Shaping a minibinder against a Thioalkalivibrio globin

The surface this binder covers is a stretch of helices and adjoining loops on a globin from Thioalkalivibrio. It offers hydrophobic side chains, exposed backbone and a scattering of charges of both signs. The binder is a helical protein of 76 residues. All structures and outcomes here are computed predictions about the interface, and none is measured.

The target sequence is: MKRTLQPLCDKIGHERIKAVIHAFYGKLRSDAQLGHFFAHIEDFSSHEARISDFWYTAMGGRLEHPPQVDMVGKHFPLGIQDADIDRWLEHFRATTAEHLEPGLAEQWVFMAEGIAGRLRQIVVHHQLR

The starting binder is: SEEEAEEMLERAKELAEEVEETDDEEVIKEFYDYFIDLVFLGDAFDEFMEFLREKIEDNYDDYNYILEKLLDFYRN

Here is the predicted structure of the unmutated complex.
Amino acid sequence: MKRTLQPLCDKIGHERIKAVIHAFYGKLRSDAQLGHFFAHIEDFSSHEARISDFWYTAMGGRLEHPPQVDMVGKHFPLGIQDADIDRWLEHFRATTAEHLEPGLAEQWVFMAEGIAGRLRQIVVHHQLR
Amino acid sequence: SEEEAEEMLERAKELAEEVEETDDEEVIKEFYDYFIDLVFLGDAFDEFMEFLREKIEDNYDDYNYILEKLLDFYRN
């Protein structure tokens, strides 16, 4: 696979990031194991926009107002378990594969696996580096 | 702790510059580990991403190069 000079956020594009995040949250909300974690979200469009902006900035994108994201504080009180993170990743892999070229999907999933792995250590196993 | 976050931020900045100059797998993996940890440290992550964006503006392809090195190592 030939590398490009564009950051991942531009190779995928902000609009496709939004589309993937929207489809992904549809899967999460419909999942019998995971859906309850999202029951308190009243404005899903606003929530999805913040998550999409997070991924855009994490992929090298510049925003005038980067999203405020507290990964530990937002996830620690939810009682997330290893199996929940595994299920989350399954949906993420499926959604990226449905929407993106295999190379781009692999790159995004690689980042998501890293973040999920660290989240698991902190939130599930209470380990700090 | 705030002290650990500051140390991680400074180390990540050093690694980002080192990764521009090397193909050393251990350096690149260490950079990625710090990048992931910083995602969880709020203000430190915001500062780190601004640091990287400033490098992109100064050296147009530096962020791409770092990210593509990471992905290339993990894909192989």
């Amino acid at each position: 696979m030939k590398r490009t000079l564009q950051p991942l956020c531009d190779k995928i594009g902000h609009e496709r990031i939004k589309a993937v995040i929207h489809a992904f949250y549809g899967k999460l909300r419909s999942d019998a194991q995971l859906g309850h974690f999202f029951a308190h979200i009243e404005d899903f469009s606003s929530h999805e926009a913040r998550i999409s902006d997070f991924w855009y900035t994490a992929m090298g994108g510049r925003l005038e107002h980067p999203p405020q994201v507290d990964m530990v504080g937002k996830h620690f009180p939810l009682g997330i378990q290893d199996a929940d993170i595994d299920r989350w990743l399954e949906h993420f892999r499926a959604t990226t594969a449905e929407h993106l070229e295999p190379g781009l999907a692999e790159q995004w999933v690689f980042m998501a696996e890293g973040i999920a792995g660290r989240l698991r250590q902190i939130v599930v196993h209470h380990q700090l580096r | 702790s705030e002290e650990e976050a500051e140390e991680m931020l400074e180390r990540a900045k050093e690694l980002a510059e080192e990764v521009e100059e090397t193909d050393d797998e251990e350096v690149i993996k260490e950079f990625y580990d710090y990048f992931i940890d910083l995602v969880f440290l709020g203000d430190a992550f915001d500062e780190f991403m601004e640091f990287l964006r400033e490098k992109i503006e100064d050296n147009y392809d530096d962020y791409n190069y770092i990210l593509e090195k990471l992905l290339d190592f993990y894909r192989n």

At the outset, the binder's second helix lays Phe35, Ile36, Val39 and Phe40 across a hydrophobic patch that includes target Phe54, Met111 and Ile115. Its third helix faces target Ala58 and Arg62, and its fourth runs past target Phe110. Each candidate carries one or more binder substitutions and is compared with the reference, the best design so far.

Is D61H+L71R predicted to improve on the starting design? Yes, and it becomes the reference. The binder's loop residue Asp61 rests against target Leu5, whereas histidine finds no steady partner. In the fourth helix, replacing Leu71 trades contact with target Phe110 for a salt bridge to target Glu106. Binder Glu68 also loses its bridge to target Arg3 and gains a hydrogen bond to target Gln107. The new charge pair is a plausible source of the gain, though the two substitutions arrive together.

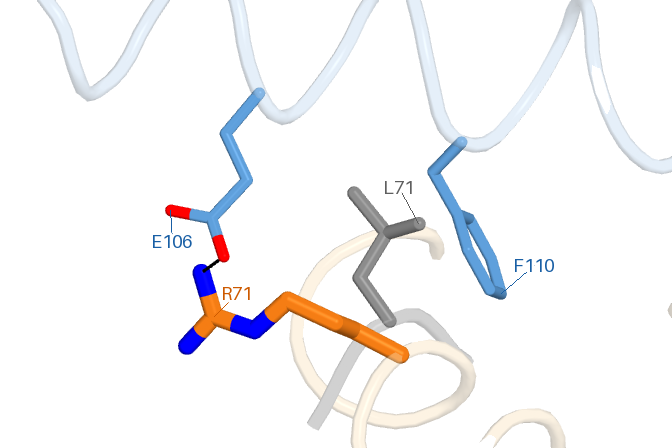
L71R near target Glu106 and Phe110, with the old binder laid onto the new pose, the old side chain gray, the new one orange and target residues blue. Dashes in these pictures mark polar contacts in a single prediction; the description keeps to bonds found in a majority of the models.

What is the predicted verdict on F45L: tighter, looser or the same? Looser, so the reference stays. Phe45, in the binder's third helix, lies against target Ala58. With leucine there, the complex cannot be modelled with confidence. A smaller side chain may fill the space less well, but there are no reliable new contacts to check that against.

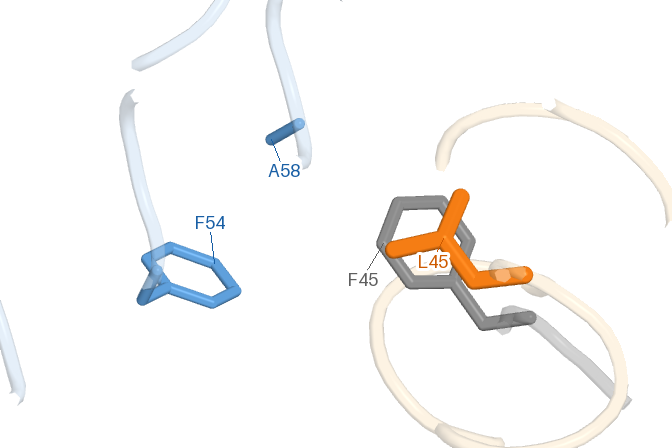
F45L beside target Phe54 and Ala58.

Should H61I count as a gain in predicted binding? Yes, and it is carried forward. Neither histidine nor isoleucine holds a steady target contact from this loop. Elsewhere, binder Leu67 and Arg71 form hydrogen bonds to target Gln107 as Glu68 lets go of it. Binder Tyr32 loses its hydrogen bond to the backbone of target Phe110, and binder Ile36 leaves target Ile115. These mixed shifts do not clearly explain the gain.

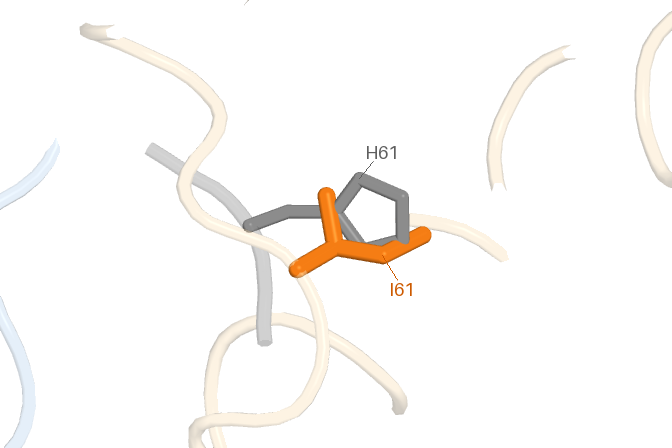
H61I, with no target residue close enough to be drawn.

Suppose E4D+G42F+E57W were present: is the binder expected to be poorer? Yes, and the candidate is set aside. Binder position 4, in the first helix, has no steady target contact either way. Phenylalanine at loop position 42 reaches target Pro67 and Gln68, while tryptophan at 57 gives up the third helix's Glu57 salt bridge to target Arg62. Losing that bridge, or a flexible loop glycine, may outweigh the added contact.

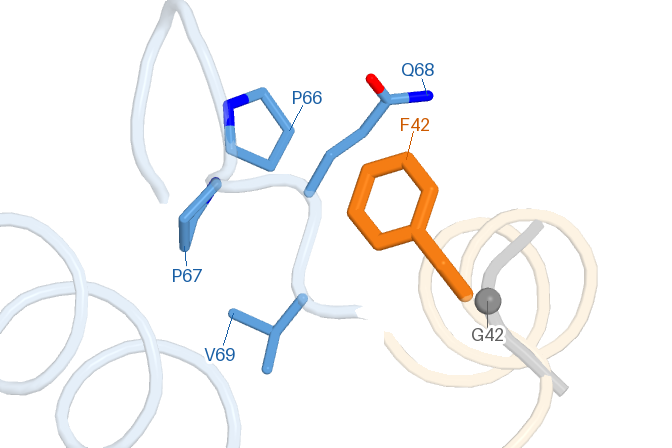
G42F near target Pro66, Pro67, Gln68 and Val69.

Does V39I+I56R make the modelled association less stable? Yes, much less, and neither substitution is kept. Isoleucine at binder position 39 meets the same target residues as valine, Phe54 and Ile115. Ile56, in the third helix, only grazes target Leu5, and arginine there has no lasting partner. Binder Arg53 and Tyr63 both slip off target Gly60, which suggests a shifted fit without revealing which substitution causes it.

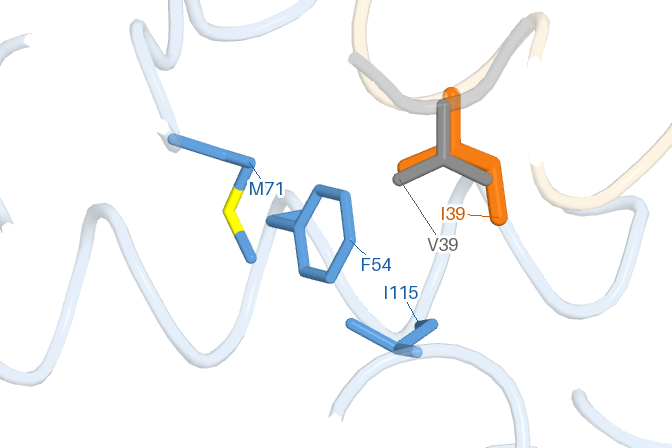
V39I among target Phe54, Met71 and Ile115.

Is L70A predicted to be a stronger binder? Yes, and it becomes the reference. Alanine in the binder's fourth helix still touches target Phe110, as leucine does. Although binder Leu67 loses its packing against target Gln107, Tyr32 recovers its hydrogen bond to the target backbone, and binder Phe35 and Ile36 settle against target Met111 and Ile115. Trimming the side chain may let the second helix sit closer.

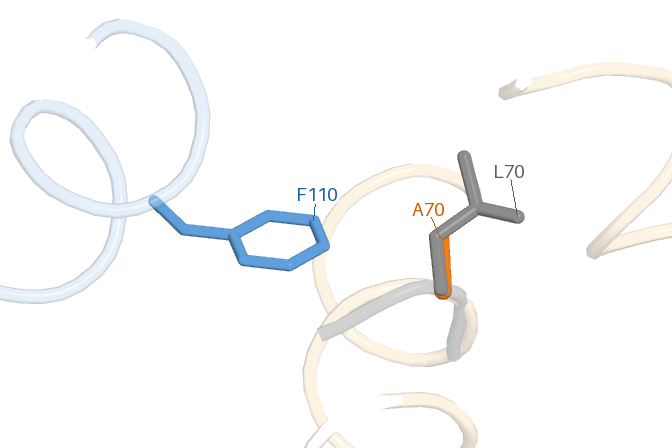
L70A next to target Phe110.

Is D37L+L67E+E68H an improvement in the predictions? No, it is a large step backward and is dropped. In the reference, binder Asp37 forms a salt bridge with target Arg118, the backbone of Leu67 hydrogen-bonds to target Gln107, and Glu68 brushes that same glutamine. The candidate has no dependable placement on the target. Removing a charge pair and putting an acid near hydrophobic surface could both hurt, but their effects cannot be separated.

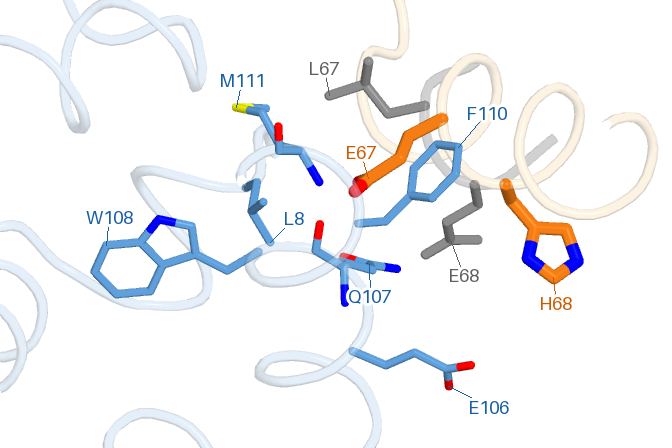
L67E and E68H near target Leu8, Glu106, Gln107, Trp108, Phe110 and Met111.

Does R71L give tighter, looser or unchanged predicted binding? Far looser, so arginine stays. Binder Arg71 lies along target Glu106 and Phe110 and hydrogen-bonds to Gln107. Leucine keeps the packing but cannot make that bond, and the backbone bond from binder Leu67 to Gln107 goes too. New contacts from binder Leu67 and Glu68 do not compensate. This lone reversal suggests that the arginine's charged, hydrogen-bonding tip matters beside these polar target residues.

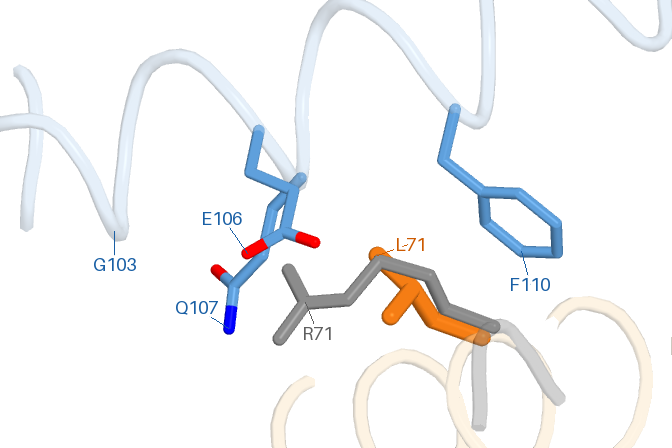
R71L beside target Gly103, Glu106, Gln107 and Phe110.

Is R75L a computed gain of binding? No, it loses binding and is left behind. Arg75, near the end of the binder's fourth helix, forms a salt bridge with target Glu113, while leucine holds on to nothing. Binder Arg71 swaps its bond to target Gln107 for a bridge to Glu106, but the candidate still falls short. A positive charge appears useful at this acidic edge.

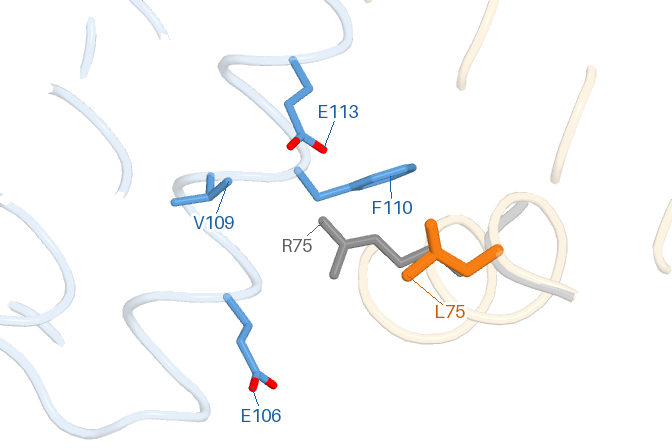
R75L near target Glu106, Val109, Phe110 and Glu113.

With F45Y+E50W+Y63S in place, is a poorer binder expected? Yes, a far poorer one, and the reference holds. Binder Phe45 sits against target Phe54 and Ala58, and binder Glu50 pairs with target Arg62. Binder Tyr63 covers target Met59 and Gly60 while hydrogen-bonding to the backbone of Ala58, a reach serine lacks. The candidate's position on the target is uncertain, and any of the three substitutions could be responsible.

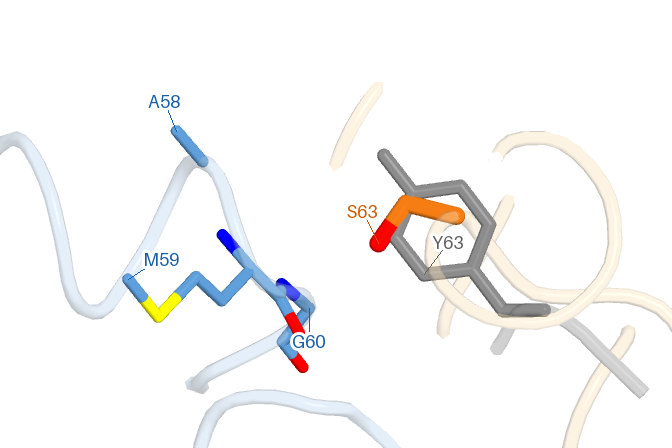
Y63S near target Ala58, Met59 and Gly60.

Does Y32L destabilize the predicted complex? Yes, severely, and it is not kept. Tyr32, in the binder's second helix, both leans on target Phe110 and hydrogen-bonds to its backbone. Leucine has neither the ring nor the hydroxyl, and no trustworthy arrangement of the complex emerges. The site probably suits a side chain that supplies both.

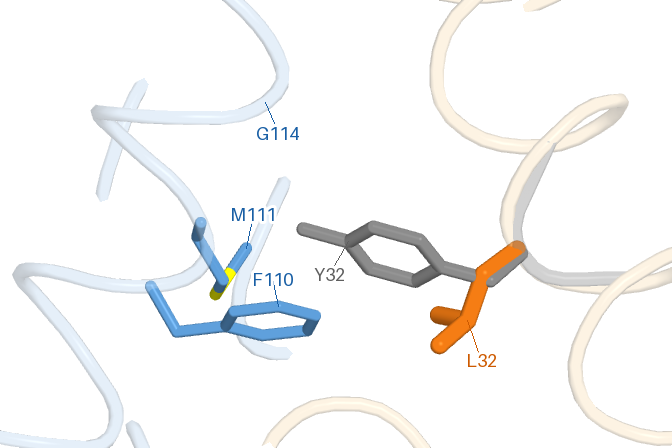
Y32L beside target Phe110, Met111 and Gly114.

Is Y74R expected to bind more strongly? No, more weakly, so tyrosine remains. Tyr74, in the binder's fourth helix, is another aromatic neighbor of target Phe110, and arginine makes no stable contact in its place. Although arginine serves nearby, this position seems better suited to ring-against-ring contact.

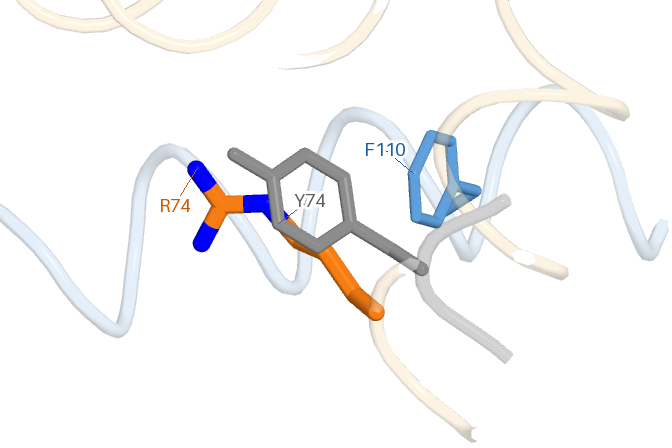
Y74R next to target Phe110.

Does I56L come out ahead of the reference in the predictions? No, it falls far behind and is discarded. Binder Ile56 now rests on target Pro7, whereas leucine only skims target Arg3 and Leu5. Binder Asn64 gains contact with target Leu8, but binder Asn59 leaves target Leu5 and Arg71 leaves target Glu106. The two side chains are isomers, so shape is the likely issue, though the contacts hardly account for so large a drop.

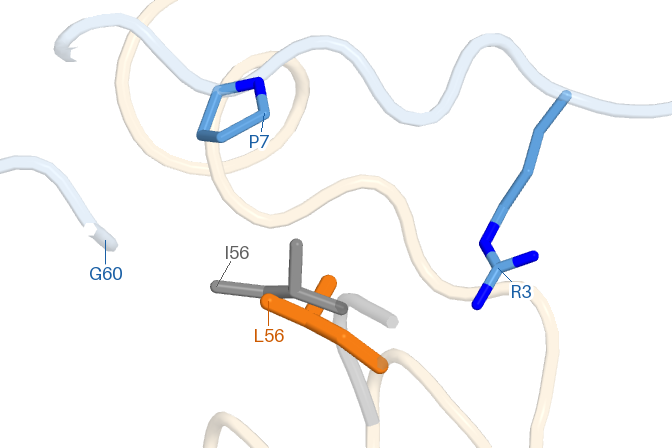
I56L near target Arg3, Pro7 and Gly60.

Tighter, looser or the same: what is predicted for F45V? Much looser, and the reference is unchanged. Valine does not maintain the contacts binder Phe45 makes with target Phe54 and Ala58. Some new contacts form along the target's loops, but binder Ile36 and Phe40 lose their hold on target Arg118 and Ile115, respectively. Together with the leucine result, this suggests that smaller aliphatic side chains cannot stand in for the phenyl ring.

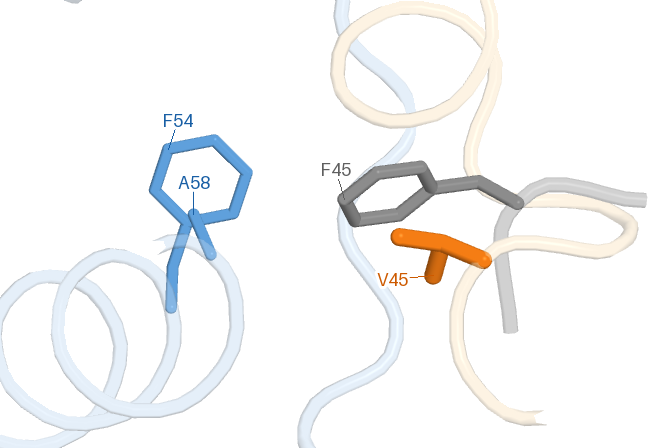
F45V beside target Phe54 and Ala58.

Should Y32R+R53H+N59A be considered a gain in modelled binding? No, it is a heavy loss and goes no further. Besides replacing binder Tyr32, it removes Arg53, which lies along the target loop from Gly60 to Arg62 and hydrogen-bonds to the Gly61 backbone despite the like charge nearby. It also shortens binder Asn59, a loop residue touching target Leu5. The resulting model is too uncertain to read. Losing the tyrosine may be enough, given Y32L, so little can be said about the other two.

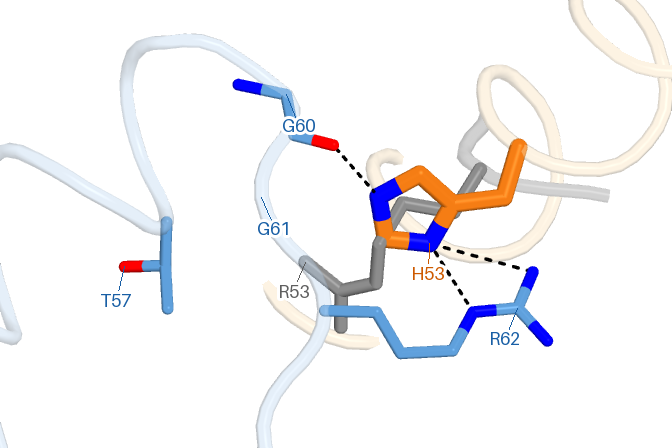
R53H near target Thr57, Gly60, Gly61 and Arg62.

Suppose the binder carried Y60K+N64A+R75K: is it predicted to be poorer? No, far better, and this becomes the reference. Binder loop position 60 has no steady target contact before or after. Alanine at 64 keeps asparagine's contacts with target Pro7 and Lys11, and lysine at 75 keeps the bridge to target Glu113 while also lying against Phe110.

Nearby, binder Leu67 meets target Met111, and Ala70 eases off target Phe110. Binder Arg71 exchanges its bond to target Gln107 for one to the Gly103 backbone and a salt bridge to Glu106. The fourth helix may be better seated, and alanine does favor helices, but the credit belongs to the three substitutions jointly.

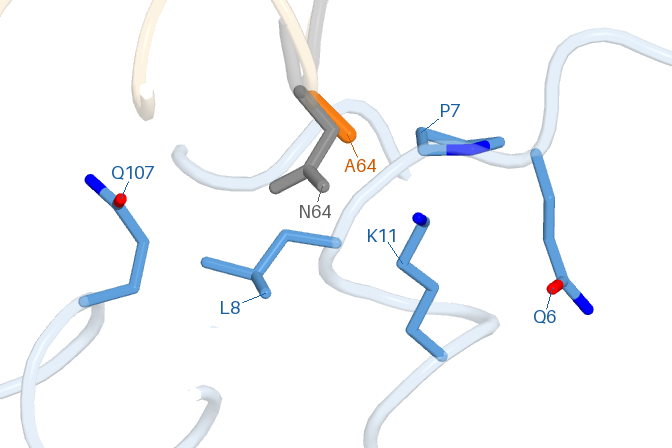
N64A among target Gln6, Pro7, Leu8, Lys11 and Gln107.

Does Y32W+F45R+Y63V make the computed association less stable? Yes, by a wide margin, and it is not carried forward. Tryptophan at binder position 32 touches target Phe110 and Met111 but lacks tyrosine's backbone hydrogen bond. Arginine at 45 stays against target Phe54 and hydrogen-bonds to its backbone and to Thr57, yet leaves Ala58. Valine at 63 retains none of tyrosine's contacts. The new polar bonds apparently cannot repay these combined losses.

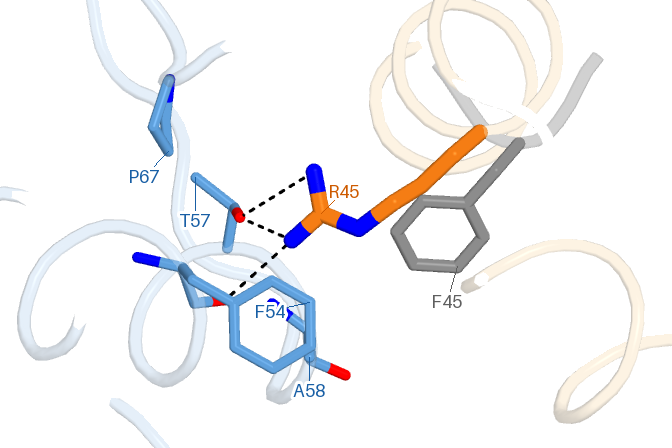
F45R near target Phe54, Thr57, Ala58 and Pro67.

Is F35L+A70E+K75A a stronger binder in the predictions? No, it is far weaker, and the reference stands. Leucine at binder position 35 loses phenylalanine's contact with target Met111. Glutamate at 70 presses on target Phe110, which alanine only brushes, placing a charge against a hydrophobic ring. Alanine at 75 gives up both target Phe110 and the bridge to Glu113. Each is a plausible cost, and the last agrees with R75L.

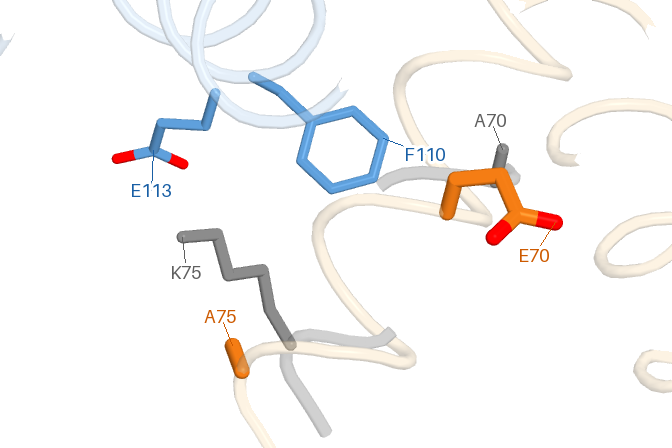
K75A and A70E beside target Phe110 and Glu113.

The best design overall is the one reached with Y60K+N64A+R75K. Relative to the start it carries Y60K+D61I+N64A+L70A+L71R+R75K, and it is predicted to bind far better, with a confidently modelled interface.

Its sequence is: SEEEAEEMLERAKELAEEVEETDDEEVIKEFYDYFIDLVFLGDAFDEFMEFLREKIEDNKIDYAYILEKARDFYKN

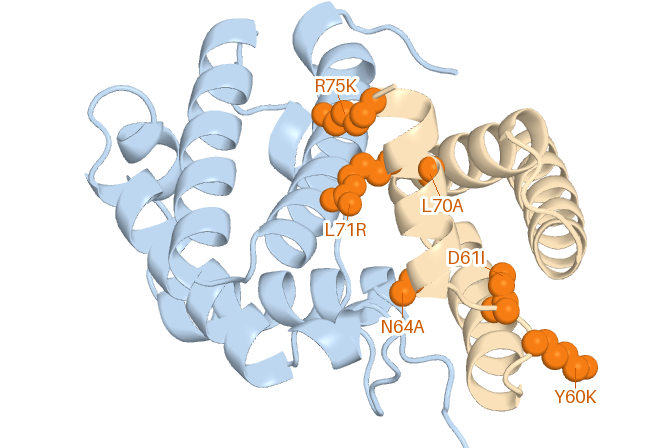
The whole final complex, with the target pale blue, the binder pale orange and the side chains that differ from the start as orange spheres.

What this target wants, as far as the predictions go, is a hydrophobic center with well-matched polar edges. Binder Phe35, Ile36, Val39 and Phe40 cover the patch around target Phe54, Met111 and Ile115, though none of them is varied alone. Single substitutions support phenylalanine at binder position 45 against target Phe54 and Ala58, isoleucine at 56 against target Pro7, and tyrosines at 32 and 74 around target Phe110. Binder Tyr63 and Arg53 add hydrogen bonds to the target backbone, but are only changed in combinations.

At the edges, the predictions favor arginine at binder position 71 and a positive side chain at 75, facing target Glu106 and Glu113. The best design also keeps binder Asp37 opposite target Arg118, and binder Glu50 and Glu57 opposite target Arg62. Alanine is favored over leucine at 70, and isoleucine over histidine at loop position 61, while Lys60 and Ala64 are supported only as part of a group. The predictions argue against replacing the interface's aromatic rings with smaller aliphatic or charged side chains, swapping its charge partners for hydrophobic ones, and assuming that leucine can substitute for isoleucine.